Reading a nanobody interface, edit by edit

The target is a HicB-like antitoxin domain-containing protein from a Bacillota toxin-antitoxin system.

Target sequence: MKIGYYAIFDYNEYDEKEEAYGISISFPDIPECISCARSEEEGLLMAQEALKLNTLTMQVYELPKMTPLKDINLKDNEKAFFISYNTEDIDLSEFTFYDDEGNVIFLQRK

Starting nanobody, numbered sequentially along the chain: QVKLQQSGGGLVQPGGSLRLSCAASESDLRIFSSGWYRQAPGNQRELVATINGINRTRYADSVKGRFTISRDNAKNTVYLQMNNLEPGDTAVYYCNLFAHTPRRRYQMYWGQGTQVTVSS

Structure prediction before any mutation:
Amino acid sequence: MKIGYYAIFDYNEYDEKEEAYGISISFPDIPECISCARSEEEGLLMAQEALKLNTLTMQVYELPKMTPLKDINLKDNEKAFFISYNTEDIDLSEFTFYDDEGNVIFLQRK
Amino acid sequence: QVKLQQSGGGLVQPGGSLRLSCAASESDLRIFSSGWYRQAPGNQRELVATINGINRTRYADSVKGRFTISRDNAKNTVYLQMNNLEPGDTAVYYCNLFAHTPRRRYQMYWGQGTQVTVSS
């Protein structure tokens, strides 16, 4: 199953002369899915990892509808990127998940 | 193995304040983002506040102006200062961290939950 959403990269605090995490990353459809990055290339990888970690525990009915790019209001210092992954490509053993009581759980592929 | 220890909850009267803490057990984490969530009985878990690795913050509309998320990188701790509490803020509060450890690429860690009860 393919899971995909637009991420917003905010460059307002970005300075390419500094080795700092100056790019802010957010997902309009998944408010809890946020990150930061030192470069655009690093940000694309980190956005995908953040998306996986926030959505792999969701049932299909819990996945929000994707907002199309045309409905996303970008500010002057922002770029949108479509971030996606295929659930069939995921090695669940590389991830640690928690239940509502804080216990470690392992997801099984259906 | 990283553990998140939550503290600072409890019973408080309306208009009161609490400060929630979420401390990571490992000192070599690189934290990229953190969030506070809450869940009242019979409701879905909802996002309260987020902060990223460069202190960009976001709040749910219901808590804006009353709650403040912050970080202390030296202590690997994230805080939620809750002021002017209302009965509708009663819930179990959870924190998370999106982080990189030396042995793992990227991981999401969750705290065990802290009860906050606002009652007259």

All structures and outcomes here come from computational prediction and may differ from real binding.

Can the nanobody's F32W/S33F variant out-bind the starting design, our baseline? Prediction: no, it falls short. In CDR1, F32 rests against the target's Y21, C36 and M46, while S33 hydrogen-bonds to the backbone of target I34. The variant has no reliable placement on the target. Added bulk and the missing hydroxyl are plausible causes, but we cannot separate the edits.

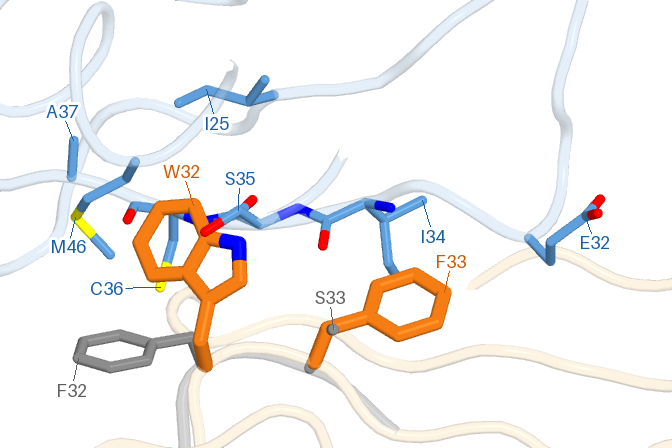
F32W/S33F laid onto the baseline's pose near target I34, C36 and M46, with old side chains gray, new ones orange and target residues blue. Dashes in these pictures mark polar contacts in a single prediction; a bond that most other predictions lack is treated as absent in the text.

Does the R56K/F98Q/Y106F variant hold onto the target as well as the baseline? Prediction: yes, and far better. In CDR2, K56 keeps the salt bridge to target D10 and adds contact with S24. In CDR3, Q98 covers less surface than phenylalanine but retains target L53 and hydrogen-bonds to N54, suggesting that an amide suits this partly polar spot. F106 stays against target E49, trades M46 for F95, and forms backbone hydrogen bonds with E94 and T96, as if pairing with a strand. The credit is shared, and all three edits enter the baseline.

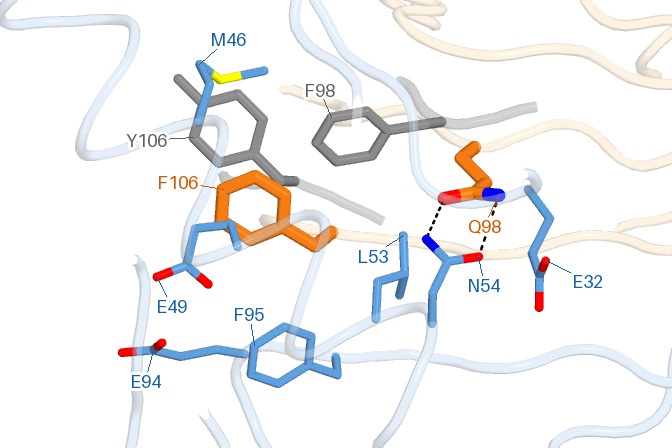
Y106F and F98Q near target E49, L53, N54 and F95.

Could you say whether S34A/H100V is a favourable change for binding? Prediction: yes, favourable. Binder position 34 in CDR1 only grazes target I34, before and after. In CDR3, V100 gives up the histidine's contact with target M46, which the binder's F106 now picks up. The binder's R30 also ceases to sit near the like-charged target R38. Any benefit seems indirect, since neither new side chain adds a contact. Both edits are carried forward.

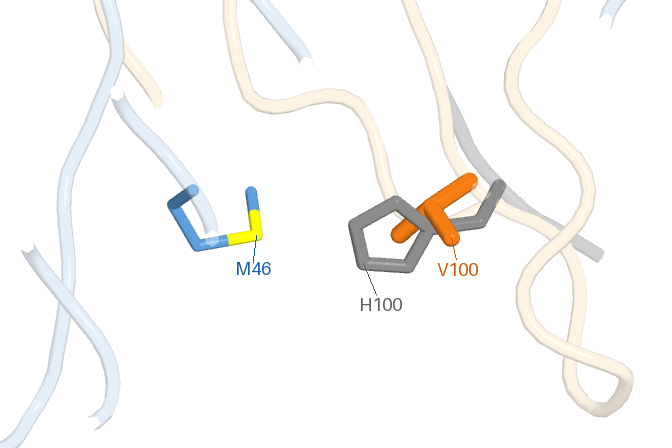
H100V beside target M46.

Where does the S33K/I54V variant stand relative to the baseline in binding? Prediction: far behind. The binder's S33 lies against target I34, and its I54 in CDR2 meets target G22, I23 and C36. The variant finds no dependable pose. A long, charged lysine may be hard to accommodate against isoleucine, though the shorter valine could also contribute.

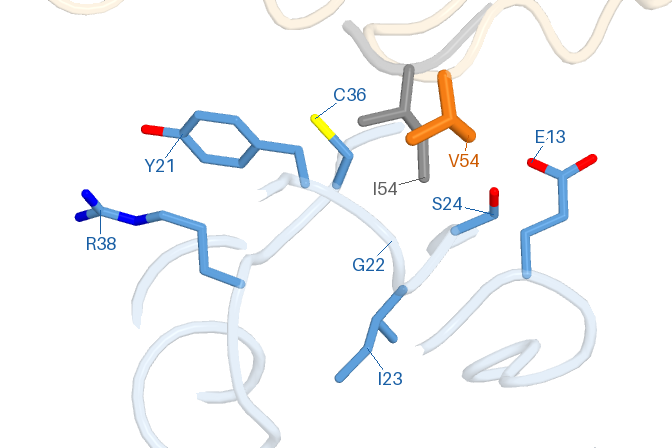
I54V near target G22, I23 and C36.

Can G53F/Q107F bind more tightly than the baseline? Prediction: no, it falls far short. G53 in CDR2 just brushes target C36, and Q107 in CDR3 skims target L53, T96 and Y98. With two aromatic rings added, the model cannot settle on a complex. Light contact need not mean room for a ring, although the old contacts do not identify the cause.

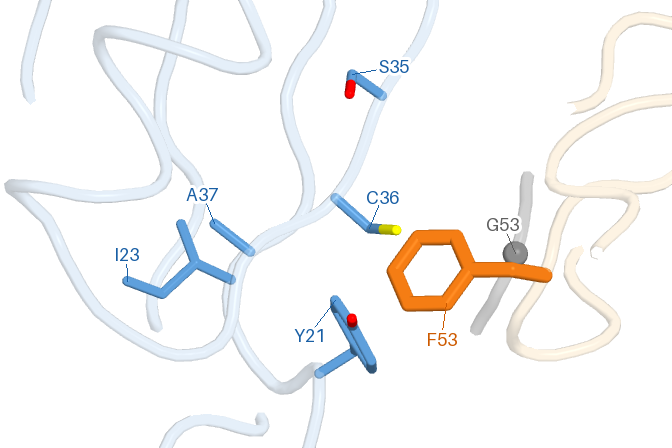
G53F near target Y21, S35 and C36.

Does R30I/F32M/R104G preserve the baseline's grip? Prediction: no, it holds on much less well. In CDR1, I30 touches target Y21 but cannot make the arginine's salt bridge to E42. M32 shifts from target S35 and M46 to Y21 and C36, while G104 in CDR3 loses only a faint contact with target E94. The lost charge pair and the rearranged CDR1 packing are both reasonable suspects.

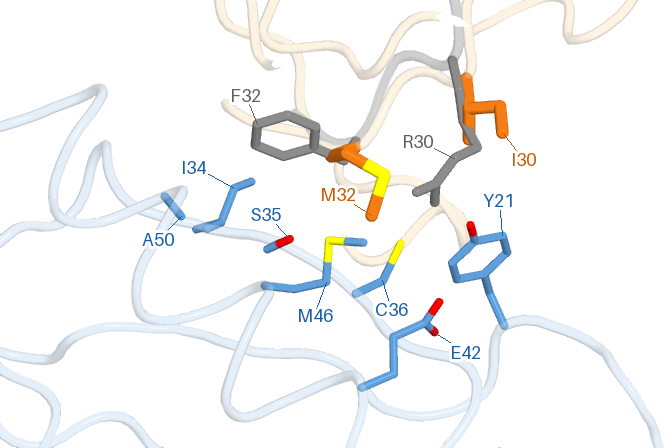
F32M and R30I near target Y21, C36, E42 and M46.

Is R30K/Q107T/M108D a favourable change for binding? Prediction: no, strongly unfavourable, with no trustworthy pose. K30 retains a positive charge, and Q107 has little contact to lose. The baseline's M108, however, nestles against target L53, N54 and F97 while its backbone pairs with T96 and Y98. Burying aspartate in that largely nonpolar site would probably be costly, though this edit is not tested alone.

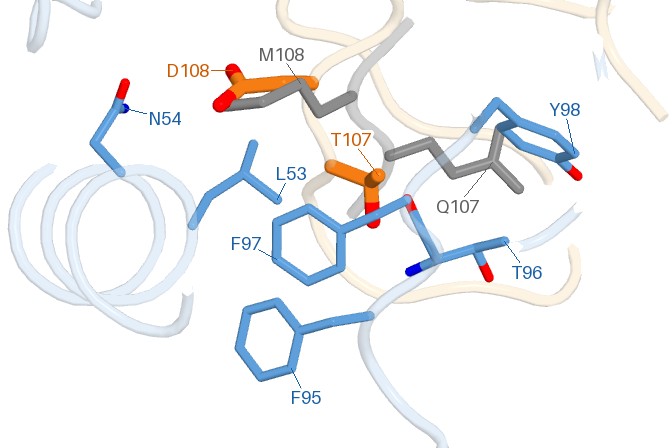
M108D and Q107T laid onto the baseline's pose near target L53, T96, F97 and Y98.

Would you place R30A/S33A/N52F ahead of the baseline in binding, or behind it? Prediction: far behind. A30 loses the salt bridge to target E42, while A33 still touches I34. In CDR2, N52 hydrogen-bonds to target S24 and the backbone of S35. Phenylalanine lies against target S24, S26 and I34 but can make neither bond, so the new packing apparently fails to repay the lost polar contacts.

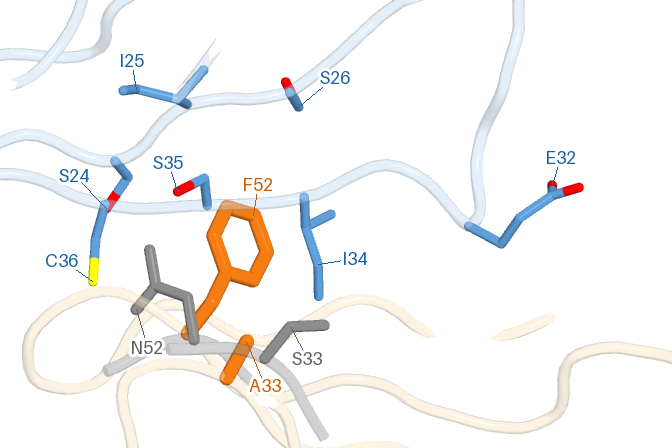
N52F and S33A near target S24, S26, I34 and S35.

Can the N52F/R58K variant out-bind the baseline? Prediction: no, it falls well short, and its position on the target is uncertain. R58 in CDR2 has no lasting target contact, and lysine preserves its charge. Suspicion therefore falls mainly on removing the asparagine that bridges target S24 and S35.

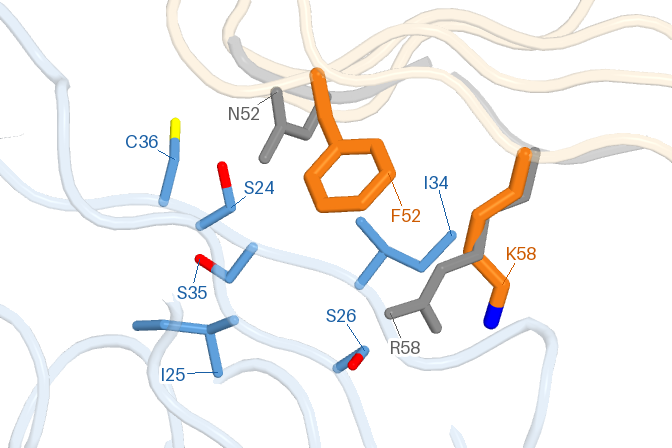
N52F and R58K, with target S24, I34 and S35.

Does F32S/K56R/Q107N hold on as well as the baseline? Prediction: no, much less well. R56 keeps the salt bridge to target D10 and adds one to E13, and N107 settles against target Y98. But S32 hardly reaches target S35 and M46, which the phenylalanine covers. Losing that ring may outweigh the additions, a reminder that an extra salt bridge guarantees nothing.

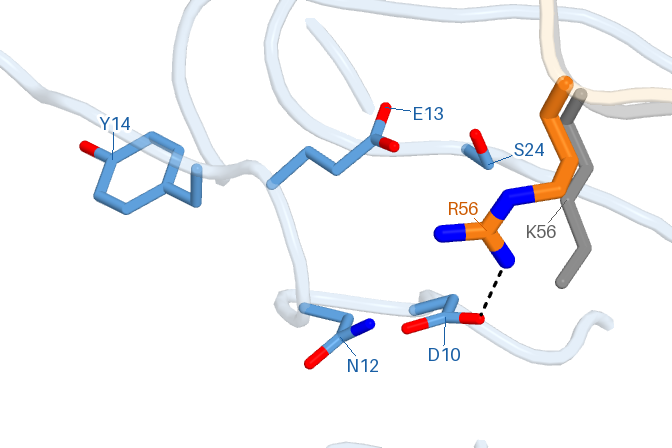
K56R near target D10, E13 and S24.

Could you say whether A34M/N52F/Q107A favours binding? Prediction: no, it is strongly unfavourable. Despite its length, M34 makes no stable target contact, and A107 only grazes target T96. F52 again touches target S24 and I34 without the asparagine's hydrogen bonds, and the binder's R30 loses its salt bridge to target E42. Position 52 is the recurring suspect, and the disturbance seems to spread beyond it.

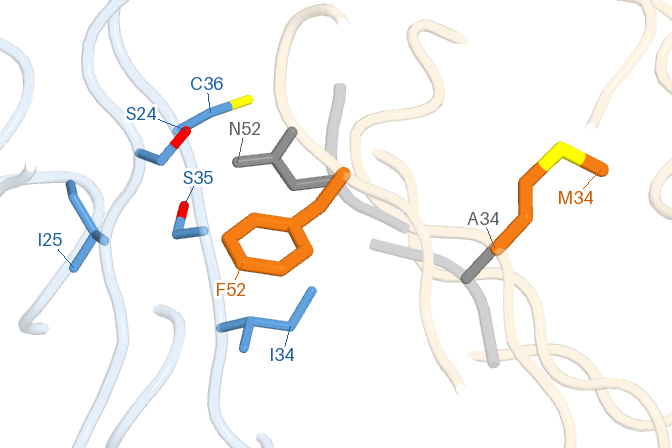
N52F and A34M near target S24, I34 and S35.

Where does I54L/R105I stand against the baseline in binding? Prediction: ahead. L54 keeps target G22, I23 and C36 and extends to A20 and Y21. In CDR3, R105 scarcely meets target S93 and E94, whereas isoleucine sits against E94 and F95, plausibly a better match for that aromatic neighbour. The binder's R30 also gains packing and a hydrogen bond with target Y21. Either edit may drive the gain, and both join the baseline.

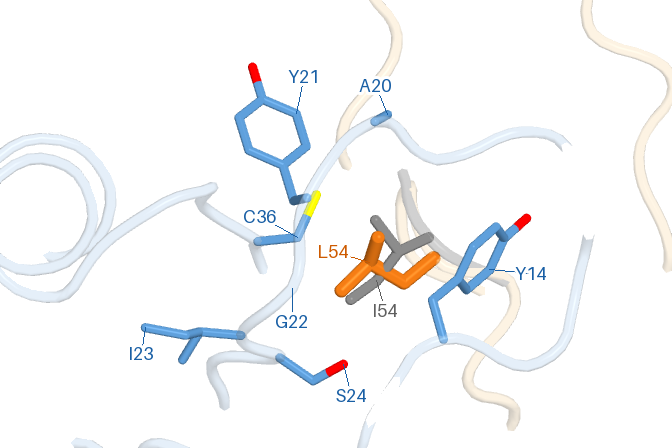
I54L near target A20, Y21, G22, I23 and C36.

Can F32M/N52F/Q107A bind better than this baseline? Prediction: no, it falls far short. M32 keeps target M46 and swaps S35 for C36, while A107 moves from target Y98 to T96. F52 spreads across target S24, I25, S26 and I34, and the binder's L54 loses target I23 and C36. Once more, broader contact at position 52 appears a poor substitute for hydrogen bonds.

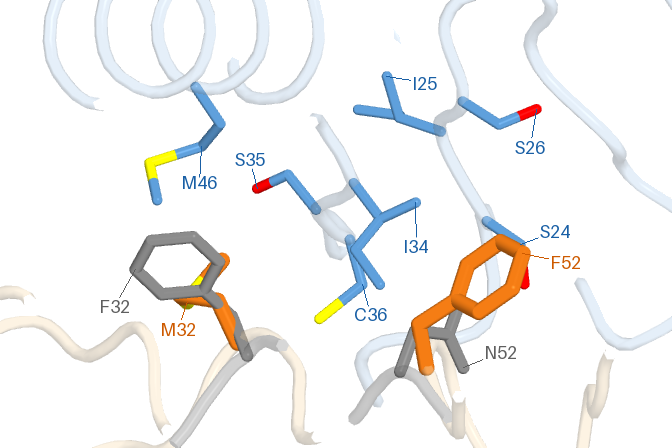
N52F and F32M near target S24, I34, S35 and M46.

Does L54F/R58M hold onto the target as well as the baseline? Prediction: yes, about as well. F54 retains target G22 and C36 but exchanges A20, Y21 and I23 for A37 and R38. M58 is only in glancing contact with target P31, and the binder's R30 lets go of target Y21. The gains and losses seem to balance, and the baseline stays.

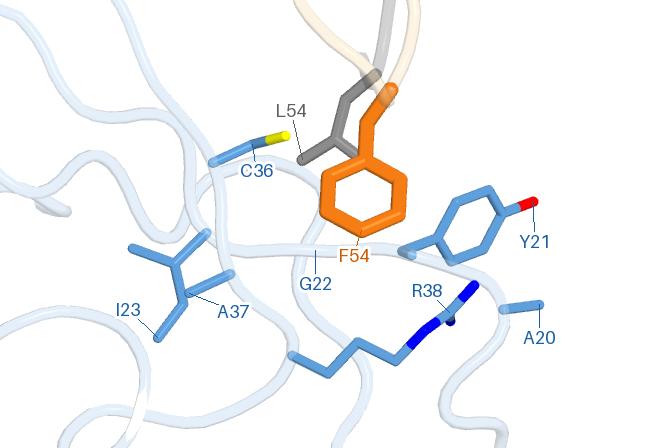
L54F near target G22, C36, A37 and R38.

Is L54A/Q107A a favourable change for binding? Prediction: roughly neutral. A54 only skims target Y21, S24 and C36, and A107 loses firm contact with target Y98, while the binder's K56 regains target S24. The contacts do not readily explain a tie after so much trimming. It suggests that neither larger side chain is essential, and that I105 may matter more to the earlier gain than L54. The baseline is unchanged.

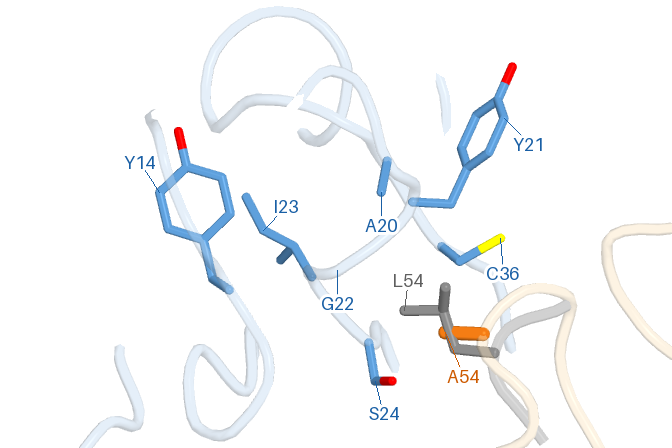
L54A near target Y21, S24 and C36.

Where would you put R30I/L54P/Q107A relative to the baseline in binding? Prediction: behind. I30 still lies against target Y21 but loses the hydrogen bond to it and the salt bridge to E42. P54 touches only target Y21 and C36, and A107 touches T96. Since Q107A is tolerated alongside L54A, the likelier costs are the missing arginine or proline's constraint on the CDR2 backbone.

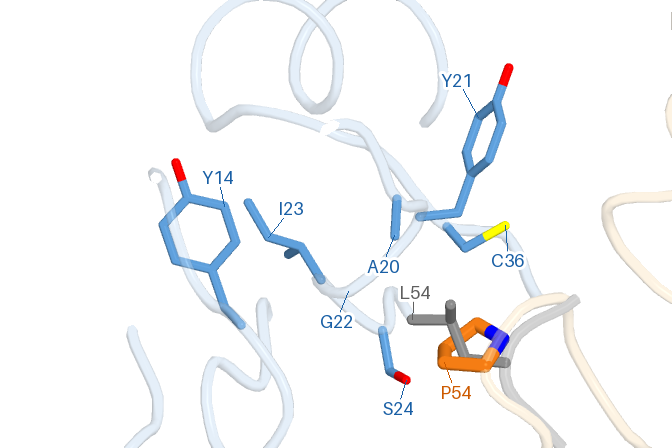
L54P near target Y21, G22 and C36.

Can the N52Q/F106Y variant out-bind the baseline? Prediction: no, it falls far short, with no convincing pose. Glutamine keeps the amide, but its extra carbon may misalign the bonds to target S24 and S35. Tyrosine adds a hydroxyl to the ring lying against target M46, E49 and F95. The starting design does adopt a pose with Y106, which points tentatively toward position 52.

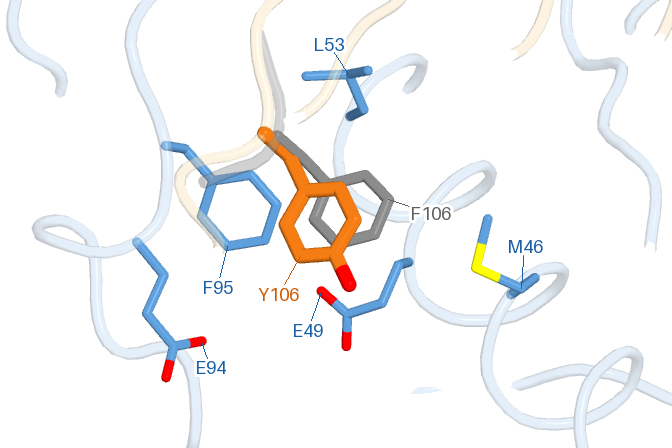
F106Y near target M46, E49 and F95.

Does G53E/L54F hold on as well as the baseline? Prediction: yes, about equally well. E53 comes to rest on target C36, which glycine only brushes. F54 again shifts toward target A37 and R38, and the binder's R30 again loses target Y21. Position 53 can apparently accept a side chain in this setting, but with no clear benefit, so neither edit is kept.

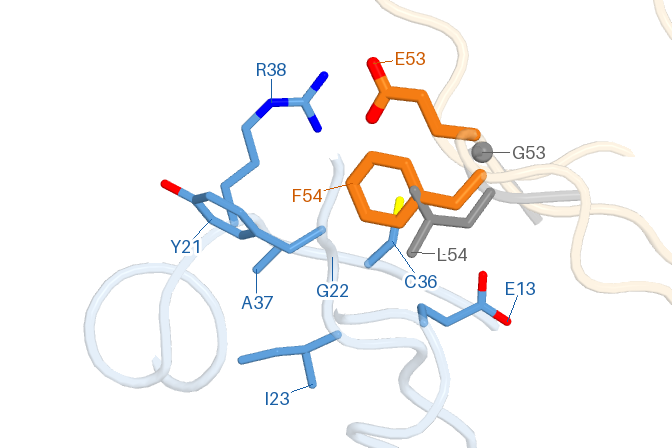
L54F and G53E near target G22, C36, A37 and R38.

The best design overall carries S34A/I54L/R56K/F98Q/H100V/R105I/Y106F. It has a confidently modelled interface and is predicted to bind far better than the starting nanobody.

Final sequence: QVKLQQSGGGLVQPGGSLRLSCAASESDLRIFSAGWYRQAPGNQRELVATINGLNKTRYADSVKGRFTISRDNAKNTVYLQMNNLEPGDTAVYYCNLQAVTPRRIFQMYWGQGTQVTVSS

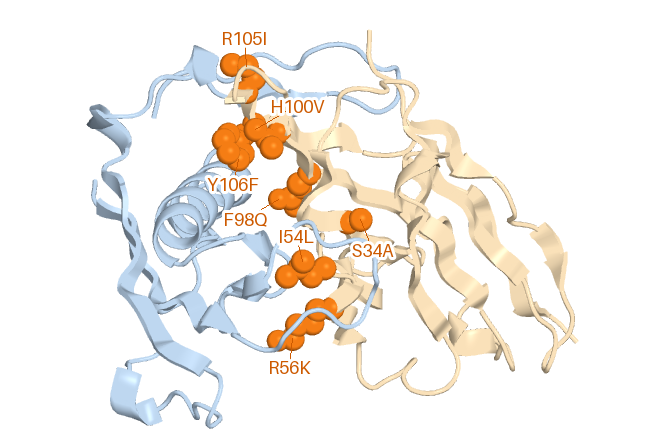
The final complex, with the target pale blue, the binder pale orange and side chains that differ from the start as orange spheres.

What, then, does this target want? In CDR3, the predictions favour nonpolar side chains along a backbone that pairs with the target's E94 to Y98 stretch: I105 against target F95, F106 against M46, E49 and F95, and M108 against L53 and F97. They also favour an amide at binder position 98, reaching target N54. In CDR2, they favour N52 for its hydrogen bonds to target S24 and S35, and K56 opposite target D10. In CDR1, they favour R30 opposite target E42, F32 against M46, and a small residue at 33 beside I34.

Binder position 54 accepts side chains from alanine to phenylalanine, and 107 can shrink to alanine. The predictions argue against replacing N52, removing the charge at 30, exchanging F32, enlarging S33 or putting an acid at 108. Because every variant combines edits, each of these preferences remains an inference.